Client: The target is an archaeal ribose 5-phosphate isomerase A: MDQDLMKRIVSKEALNYIEENIVLGMGSGTTVEIFIEEMWKKGFKKLEIVPSSKKTEELLIKKGFRITELDDKCDIYIDGADAVNRDLQMIKGGGGALTREKILAYNSKKRIIIVDETKMRKNFQGLFLPIEILIFSYRATIKRIEDIGLKGKIRGGEKTFITDNGNYIFDLFIDERYPIEDMVMKIKMIPGVIETGFFKDLADLILVGKSDGNVEKISKIS

The starting binder is this nanobody: QVQLQESGGGLVQTGGSLRLSCKASGRTFSIFRMAWSRQAPGKQREFVASILFEIDYTYYSGSVKGRFTVSRDNAKETVYLQMNDLKPEDSAVYYCAAAEKGTVVASLDDYDYWGRGTQVTVSS

Structure prediction before any mutation:
Amino acid sequence: MDQDLMKRIVSKEALNYIEENIVLGMGSGTTVEIFIEEMWKKGFKKLEIVPSSKKTEELLIKKGFRITELDDKCDIYIDGADAVNRDLQMIKGGGGALTREKILAYNSKKRIIIVDETKMRKNFQGLFLPIEILIFSYRATIKRIEDIGLKGKIRGGEKTFITDNGNYIFDLFIDERYPIEDMVMKIKMIPGVIETGFFKDLADLILVGKSDGNVEKISKIS
Amino acid sequence: QVQLQESGGGLVQTGGSLRLSCKASGRTFSIFRMAWSRQAPGKQREFVASILFEIDYTYYSGSVKGRFTVSRDNAKETVYLQMNDLKPEDSAVYYCAAAEKGTVVASLDDYDYWGRGTQVTVSS
């Protein structure tokens, strides 16, 4: 079973967790885009949706969904991830929406993460941790991050990537010999760092689309 | 297959409290979500509250938020609606509804099972 089919299977399962007339926080990425299509197919009409990115907002508007700003909390947050583990920790920000995604996840009553099985990791060794940084004097900010002892690079190829917030992303190599929580705490203390792509205690349920057609459920209660 | 029985309705004065119960019987193991709705004379049925069993999530309409609480017992066969600070506009027939796993609820019409209702009357 290919990855796109696994994304659709998990997206269909996630429909069981939403209801009309809620404030729904909506993440970004290809799995979320499939979830939006499945919501549209089912005929949801009374959702108030808070998007995590301009791209997600544009797709929702094209599908006829109502967009709102977040005044307090979302009832449900639906998002994907770049990697997840069984401790409900995640790496996010491959699409560059990590800061808005974290704001919505933090301000949601229940957070439901939808991934295919290729995103399951025992640890995050060898992945990159996205870090959103202000453009002002960004090279100094990068040097302070690198003083921790880890290597990274500014995101982009021919053009430097700019987030919806007008910032750069520094992709920092993850080396699990350094405890990731301690590393993130040090990084977040640096002036010019806005947020990191490490999400802890920001998922209540992870739904995993499997190649066998089933959906595995991971929560802290198990 | 699943039958729902509401109870606990009655007459109460403004500012008072009532507790409604909804007991599910039959093949209840597949029930994923239960909800309360209400219908006043001459008005459309409206959503009041719901509970999603797997994630223990509760949702309330704006008109009852902060005054009403939905809950279930440990057996998961009974759902309650605790109604506090009742107002005359809360007077209605209250209905319990349930949906099976696999039923996606986009409107009240999507619920698989409905109870017969219980009358709540709030006097001046």

Where do they meet?

Consultant: With each chain numbered sequentially, not by an antibody scheme, the site centres on target Leu15 to Ile22, where a helix runs into a loop. The binder's CDR1 meets this stretch, CDR2 extends from it to target Asp75, Lys110 and Lys217, and CDR3 covers target Lys42 and Phe44. All structures and outcomes here are computed predictions, untested by experiment.

Client: The first step changes CDR2 Tyr57 to Lys. The tyrosine hydrogen-bonds to target Asp75 and rests against Ile76, Lys109 and Lys110. True or false: this costs some binding.

Consultant: True, binding is predicted to weaken, and the variant cannot be placed reliably. Lysine might suit target Asp75, but it probably pays for losing the ring and bringing positive charge near the target's lysines.

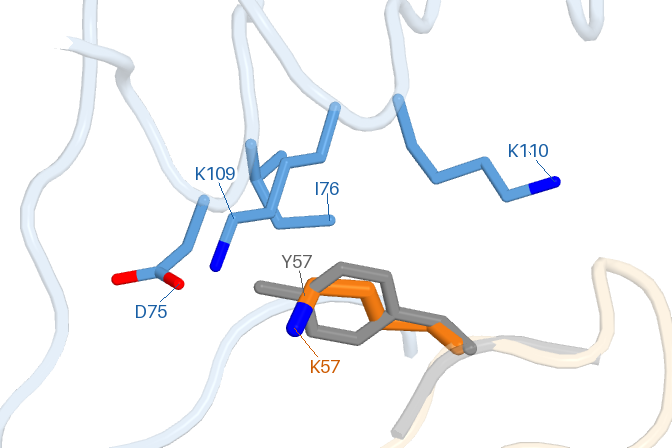
Tyr57 to Lys, with the old side chain in gray, the new in orange, and target Asp75, Ile76, Lys109 and Lys110 in blue. Dashes in these pictures mark polar contacts in a single prediction; some don't hold up in repeat predictions, and the text doesn't count them.

Client: CDR1 Arg33 hydrogen-bonds to the backbone of target Asn16 and Ile18 and forms a salt bridge with Glu19. Is Arg33 to Phe beneficial, detrimental or neutral?

Consultant: Detrimental, by prediction, with no dependable binding geometry. Phenylalanine cannot donate hydrogen bonds, so it likely leaves the backbone carbonyls near the helix end unsatisfied.

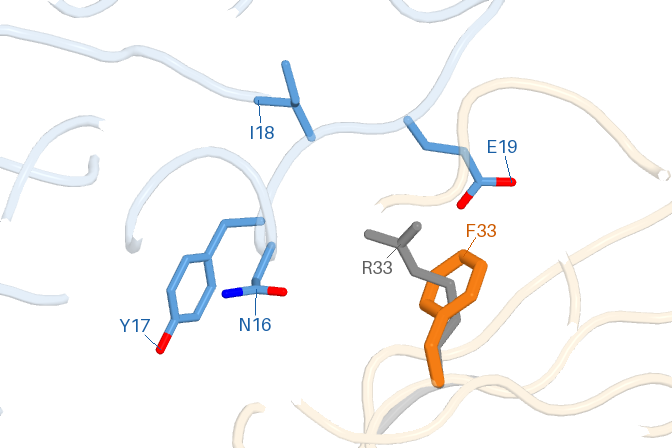
Arg33 to Phe, laid onto the earlier design's pose, beside target Asn16, Tyr17, Ile18 and Glu19.

Client: CDR3 Tyr111 only grazes target Glu19. Does Tyr111 to Trp favour or disfavour binding?

Consultant: It is predicted to do neither. Tryptophan makes the same glancing contact, suggesting that a larger ring has little to add at this edge. The starting design remains the running best.

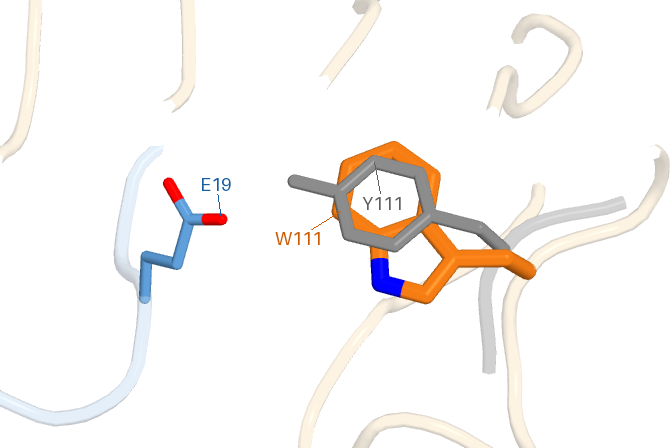
Tyr111 to Trp, with target Glu19.

Client: CDR2 Tyr59 leans on target Ile22. Which binds more tightly, the Tyr59 to His variant or the running best?

Consultant: The variant, by a large predicted margin, so His59 is carried forward. It keeps the contact with target Ile22, adds Glu19 and hydrogen-bonds to the backbone of Asn21. Elsewhere, binder Ile55 reaches target Leu205, while binder Phe47 leaves Glu19. The smaller ring probably sets a nitrogen where the target loop can pair with it.

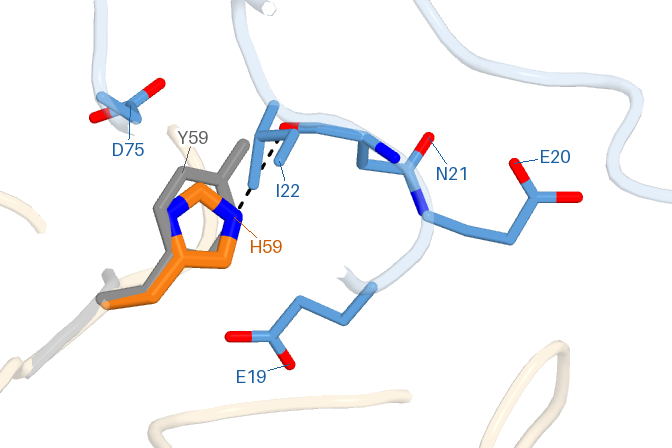
Tyr59 to His, with target Glu19, Asn21 and Ile22.

Client: CDR2 Ser50 hydrogen-bonds to target Glu19. After Ser50 to Gly, does the nanobody bind more or less avidly?

Consultant: Less avidly, the model suggests. Glycine makes no lasting contact. Binder His59 and Tyr111 now hydrogen-bond to target Glu19, but His59 loses its bond to target Asn21. The serine hydroxyl may therefore help organise this polar network.

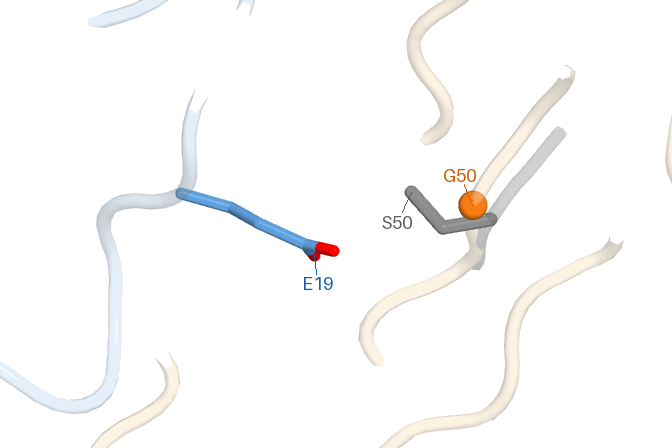
Ser50 to Gly, beside target Glu19.

Client: CDR2 Leu52 sits against target Tyr17. If we change Leu52 to Tyr, do we lose affinity?

Consultant: Yes, predicted affinity falls sharply, and no trustworthy arrangement emerges. A long, rigid phenol may simply not fit the space that leucine fills.

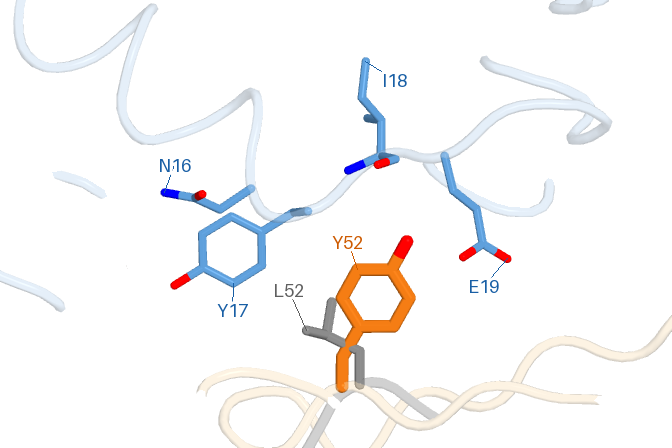
Leu52 to Tyr, with target Asn16, Tyr17, Ile18 and Glu19.

Client: Binder His59 touches target Glu19 and Ile22 and bonds to the Asn21 backbone. True or false: His59 to Met costs binding.

Consultant: True, and the predicted loss is large, with the binder's placement left uncertain. Methionine offers flexible hydrophobic bulk, which presumably cannot replace a ring's directed hydrogen bond.

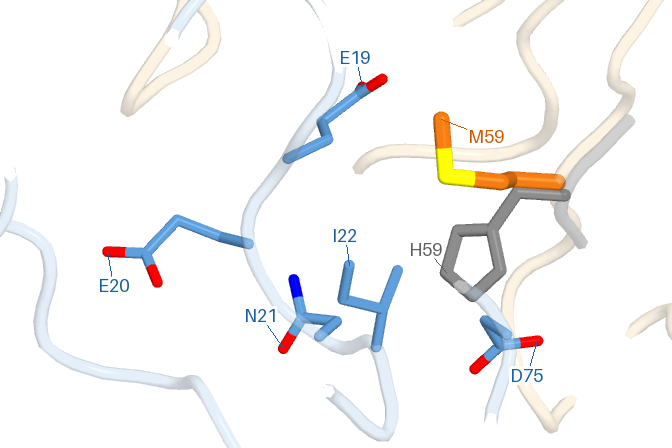
His59 to Met, with target Glu19, Asn21 and Ile22.

Client: CDR2 Glu54 lies against target Tyr17 and Lys217, with a hydrogen bond to the first and a salt bridge to the second. How would you label Glu54 to Gln: beneficial, detrimental or neutral?

Consultant: Detrimental in the prediction. Glutamine still touches target Tyr17, but the hydrogen bond and all contact with Lys217 disappear. Since the shape hardly changes, the negative charge is probably what matters.

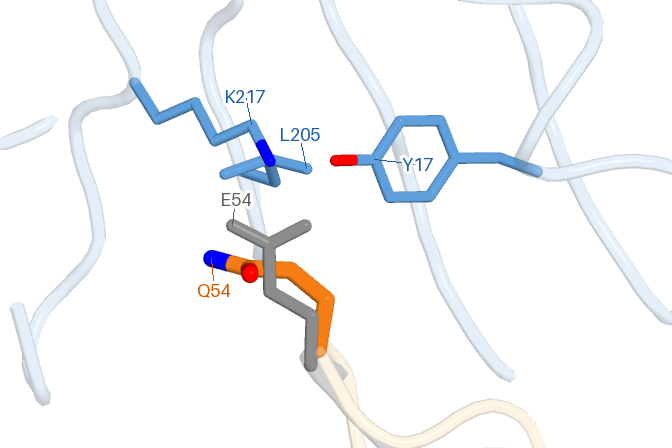
Glu54 to Gln, with target Tyr17, Leu205 and Lys217.

Client: Binder Tyr57 bonds to target Asp75 and contacts Ile76, Lys109 and Lys110. Does Tyr57 to His favour or disfavour binding?

Consultant: Neither, as modelled, so Tyr57 stays. Histidine bonds to the backbone of target Asp75 and still meets Ile76 and Lys110. Binder Arg33 settles against target Glu19, while binder Asp110 loses a salt bridge to target Lys42. Another polar ring seems able to do much the same job.

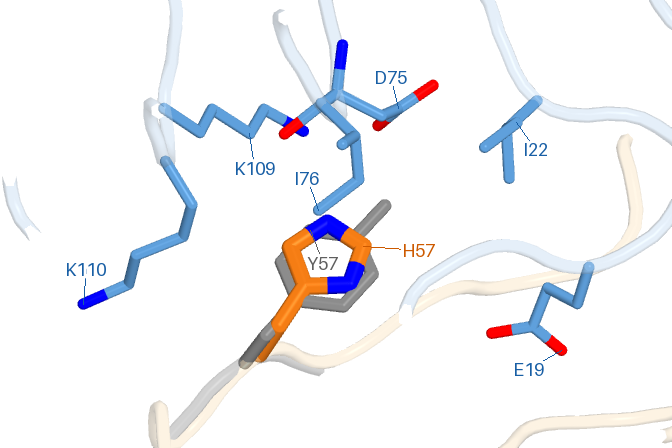
Tyr57 to His, among target Asp75, Ile76, Lys109 and Lys110.

Client: CDR3 Thr103 just brushes target Asn16. Which binds more tightly, the Thr103 to Lys variant or the running best?

Consultant: The running best is predicted to. Lysine also only skims Asn16, but target Lys42 loses its contact with binder Ala106 and its salt bridge with binder Asp110. The harm may be indirect, with the added positive charge unsettling CDR3 near that lysine.

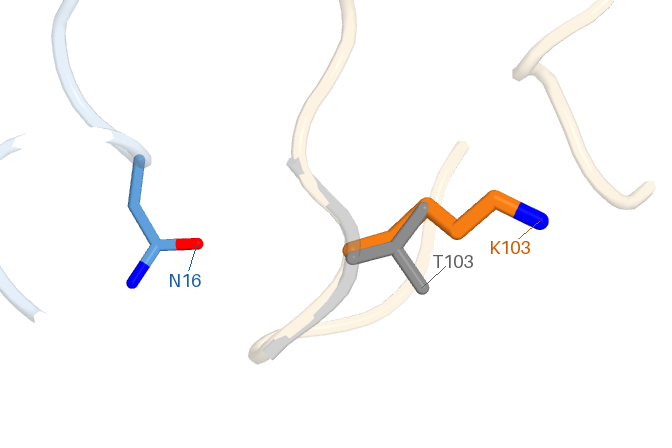
Thr103 to Lys, beside target Asn16.

Client: Back to binder Tyr57, on the target patch of Asp75, Ile76, Lys109 and Lys110. After Tyr57 to Arg, is binding more or less avid?

Consultant: Less avid, according to the prediction. Arginine leaves that patch to bond with the backbone of target Tyr17 and pair with Glu19. Binder Arg33 loses its own salt bridge to Glu19, and binder Ile55 leaves target Leu205. Together with the lysine and histidine results, this suggests that the position prefers a polar ring to a long, positive side chain.

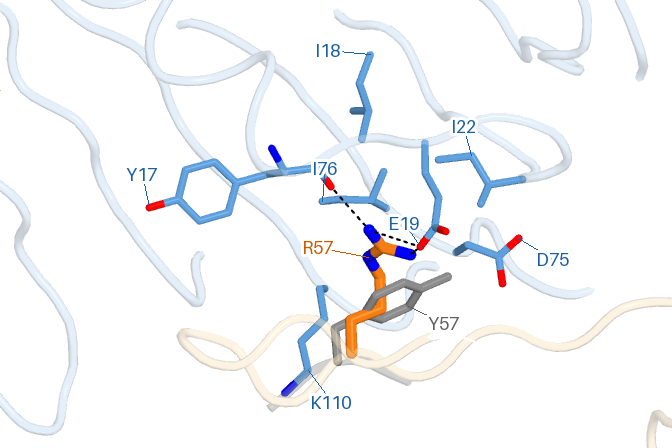
Tyr57 to Arg, with target Tyr17, Glu19, Asp75 and Lys110.

Client: CDR1 Phe32 rests on target Asn16 and Tyr17. If we change Phe32 to Tyr, do we lose affinity?

Consultant: No, predicted affinity rises greatly, and Tyr32 joins His59 in the running best. Its own contacts do not explain this, since it keeps only target Asn16. Elsewhere, binder Ala106 gains a backbone-to-backbone hydrogen bond with target Glu20 while leaving Lys42, and binder Arg33 loses its salt bridge to target Glu19. A subtle reseating of the binder may be responsible.

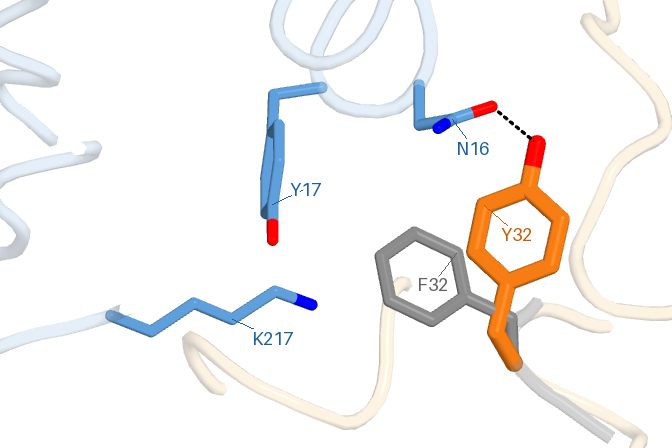
Phe32 to Tyr, with target Asn16, Tyr17 and Lys217.

Client: With Tyr32 in place, binder His59 still meets target Glu19, Ile22 and the Asn21 backbone. True or false: His59 to Met costs binding in this setting.

Consultant: True, the predicted loss is again large, and the complex has no convincing geometry. The preference for histidine appears to hold with either ring at binder position 32.

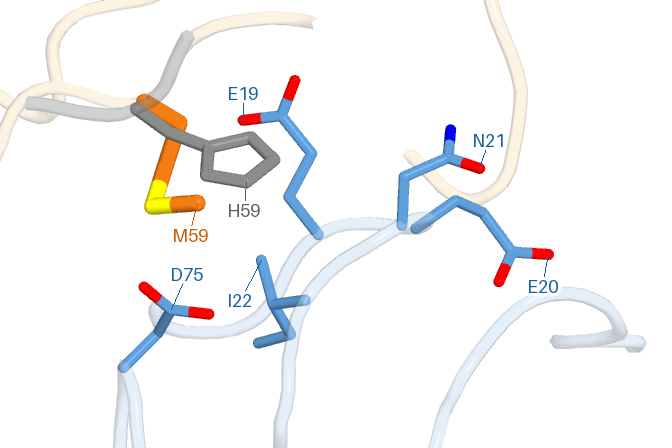
His59 to Met, beside target Glu19, Glu20, Asn21 and Ile22.

Client: Binder Glu54 still bonds to target Tyr17 and pairs with Lys217. Is the mutation Glu54 to Tyr beneficial, detrimental or neutral?

Consultant: Detrimental, as computed. Tyrosine merely touches target Tyr17, and the binder shifts. In CDR3, Lys101 gains a salt bridge to target Glu13, and the Gly102 backbone bonds to target Asn16 and Lys42. However, binder Ser50 and His59 lose their interactions with target Glu19, and binder Leu52 leaves Tyr17. The new bonds apparently cannot repay the lost charge pair and the disturbed CDR2.

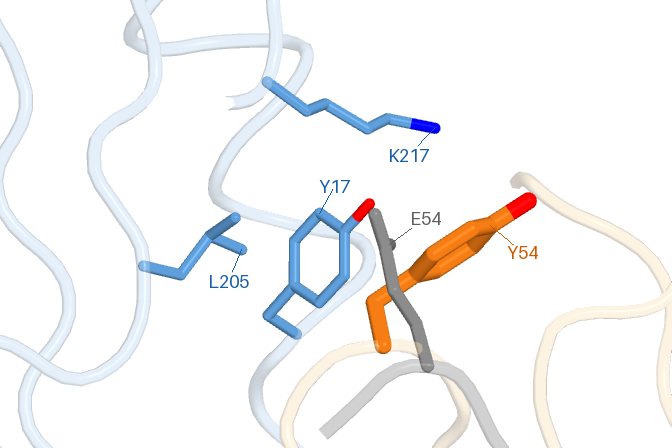
Glu54 to Tyr, with target Tyr17, Leu205 and Lys217.

Client: CDR3 Ala106 touches target Glu20 and Phe44, and its backbone bonds to that of Glu20. Does Ala106 to Ile favour or disfavour binding?

Consultant: It favours binding in the prediction, and Ile106 is carried forward. Isoleucine preserves those interactions and also reaches target Lys42 and Gly43. Its branched hydrophobic side chain probably fills space that alanine leaves open.

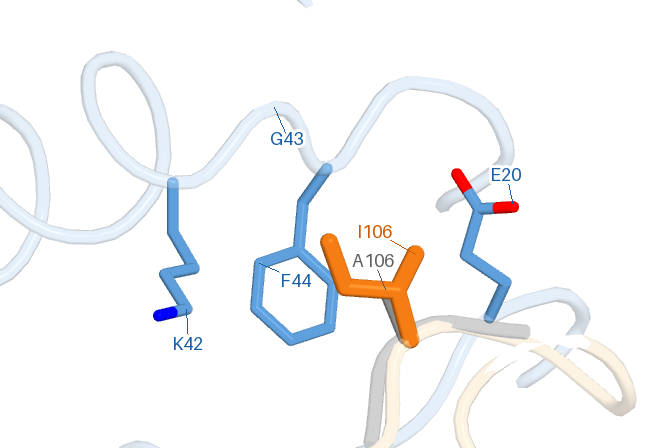
Ala106 to Ile, among target Glu20, Lys42, Gly43 and Phe44.

Client: Binder His59 now contacts target Ile22 and bonds to the Asn21 backbone. Which binds more tightly, the His59 to Val variant or the running best?

Consultant: The running best, by a wide predicted margin. Valine touches target Glu19 and Ile22, but its side chain cannot bond to Asn21. Binder Ile55 also loses target Tyr17 and Ile112, and binder Ile106 loses its backbone bond to target Glu20. As with methionine, hydrophobic contact alone seems insufficient.

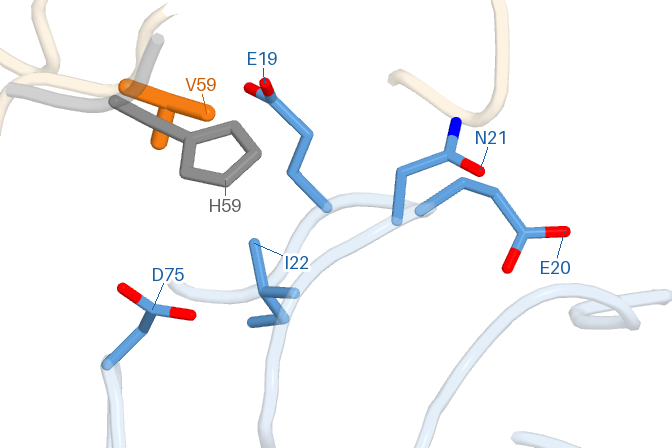
His59 to Val, with target Glu19, Asn21 and Ile22.

Client: Which design comes out best overall?

Consultant: The one combining Tyr59 to His, Phe32 to Tyr and Ala106 to Ile. It has a confidently modelled interface and is predicted to bind far better than the start.

Its sequence is: QVQLQESGGGLVQTGGSLRLSCKASGRTFSIYRMAWSRQAPGKQREFVASILFEIDYTHYSGSVKGRFTVSRDNAKETVYLQMNDLKPEDSAVYYCAAAEKGTVVISLDDYDYWGRGTQVTVSS

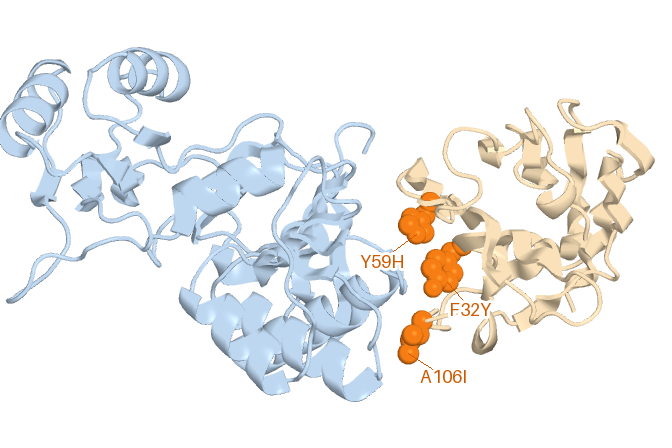
The whole final complex, with the target in pale blue, the binder in pale orange and the side chains of Tyr32, His59 and Ile106 as orange spheres.

Client: So what does this target want from a binder?

Consultant: The predictions favour hydrogen bonds to the backbone where its helix turns into a loop. Binder Arg33 supplies them to target Asn16 and Ile18, binder His59 to Asn21, and the main chain of binder Ile106 to Glu20. In CDR1, tyrosine is also preferred to phenylalanine at 32, for reasons that remain unclear.

In CDR2, they favour a serine hydroxyl at 50 for target Glu19, leucine at 52 against Tyr17, a negative charge at 54 for Lys217, and tyrosine or histidine at 57 beside Asp75. In CDR3, isoleucine beats alanine at 106, beside target Phe44. Binder Ile55 and Val104 add hydrophobic contact, though no step varies them.

The predictions argue against positive side chains at binder positions 57 and 103, aromatic replacements at 33 and 52, glycine at 50, removing the charge at 54, and trading His59 for a nonpolar residue.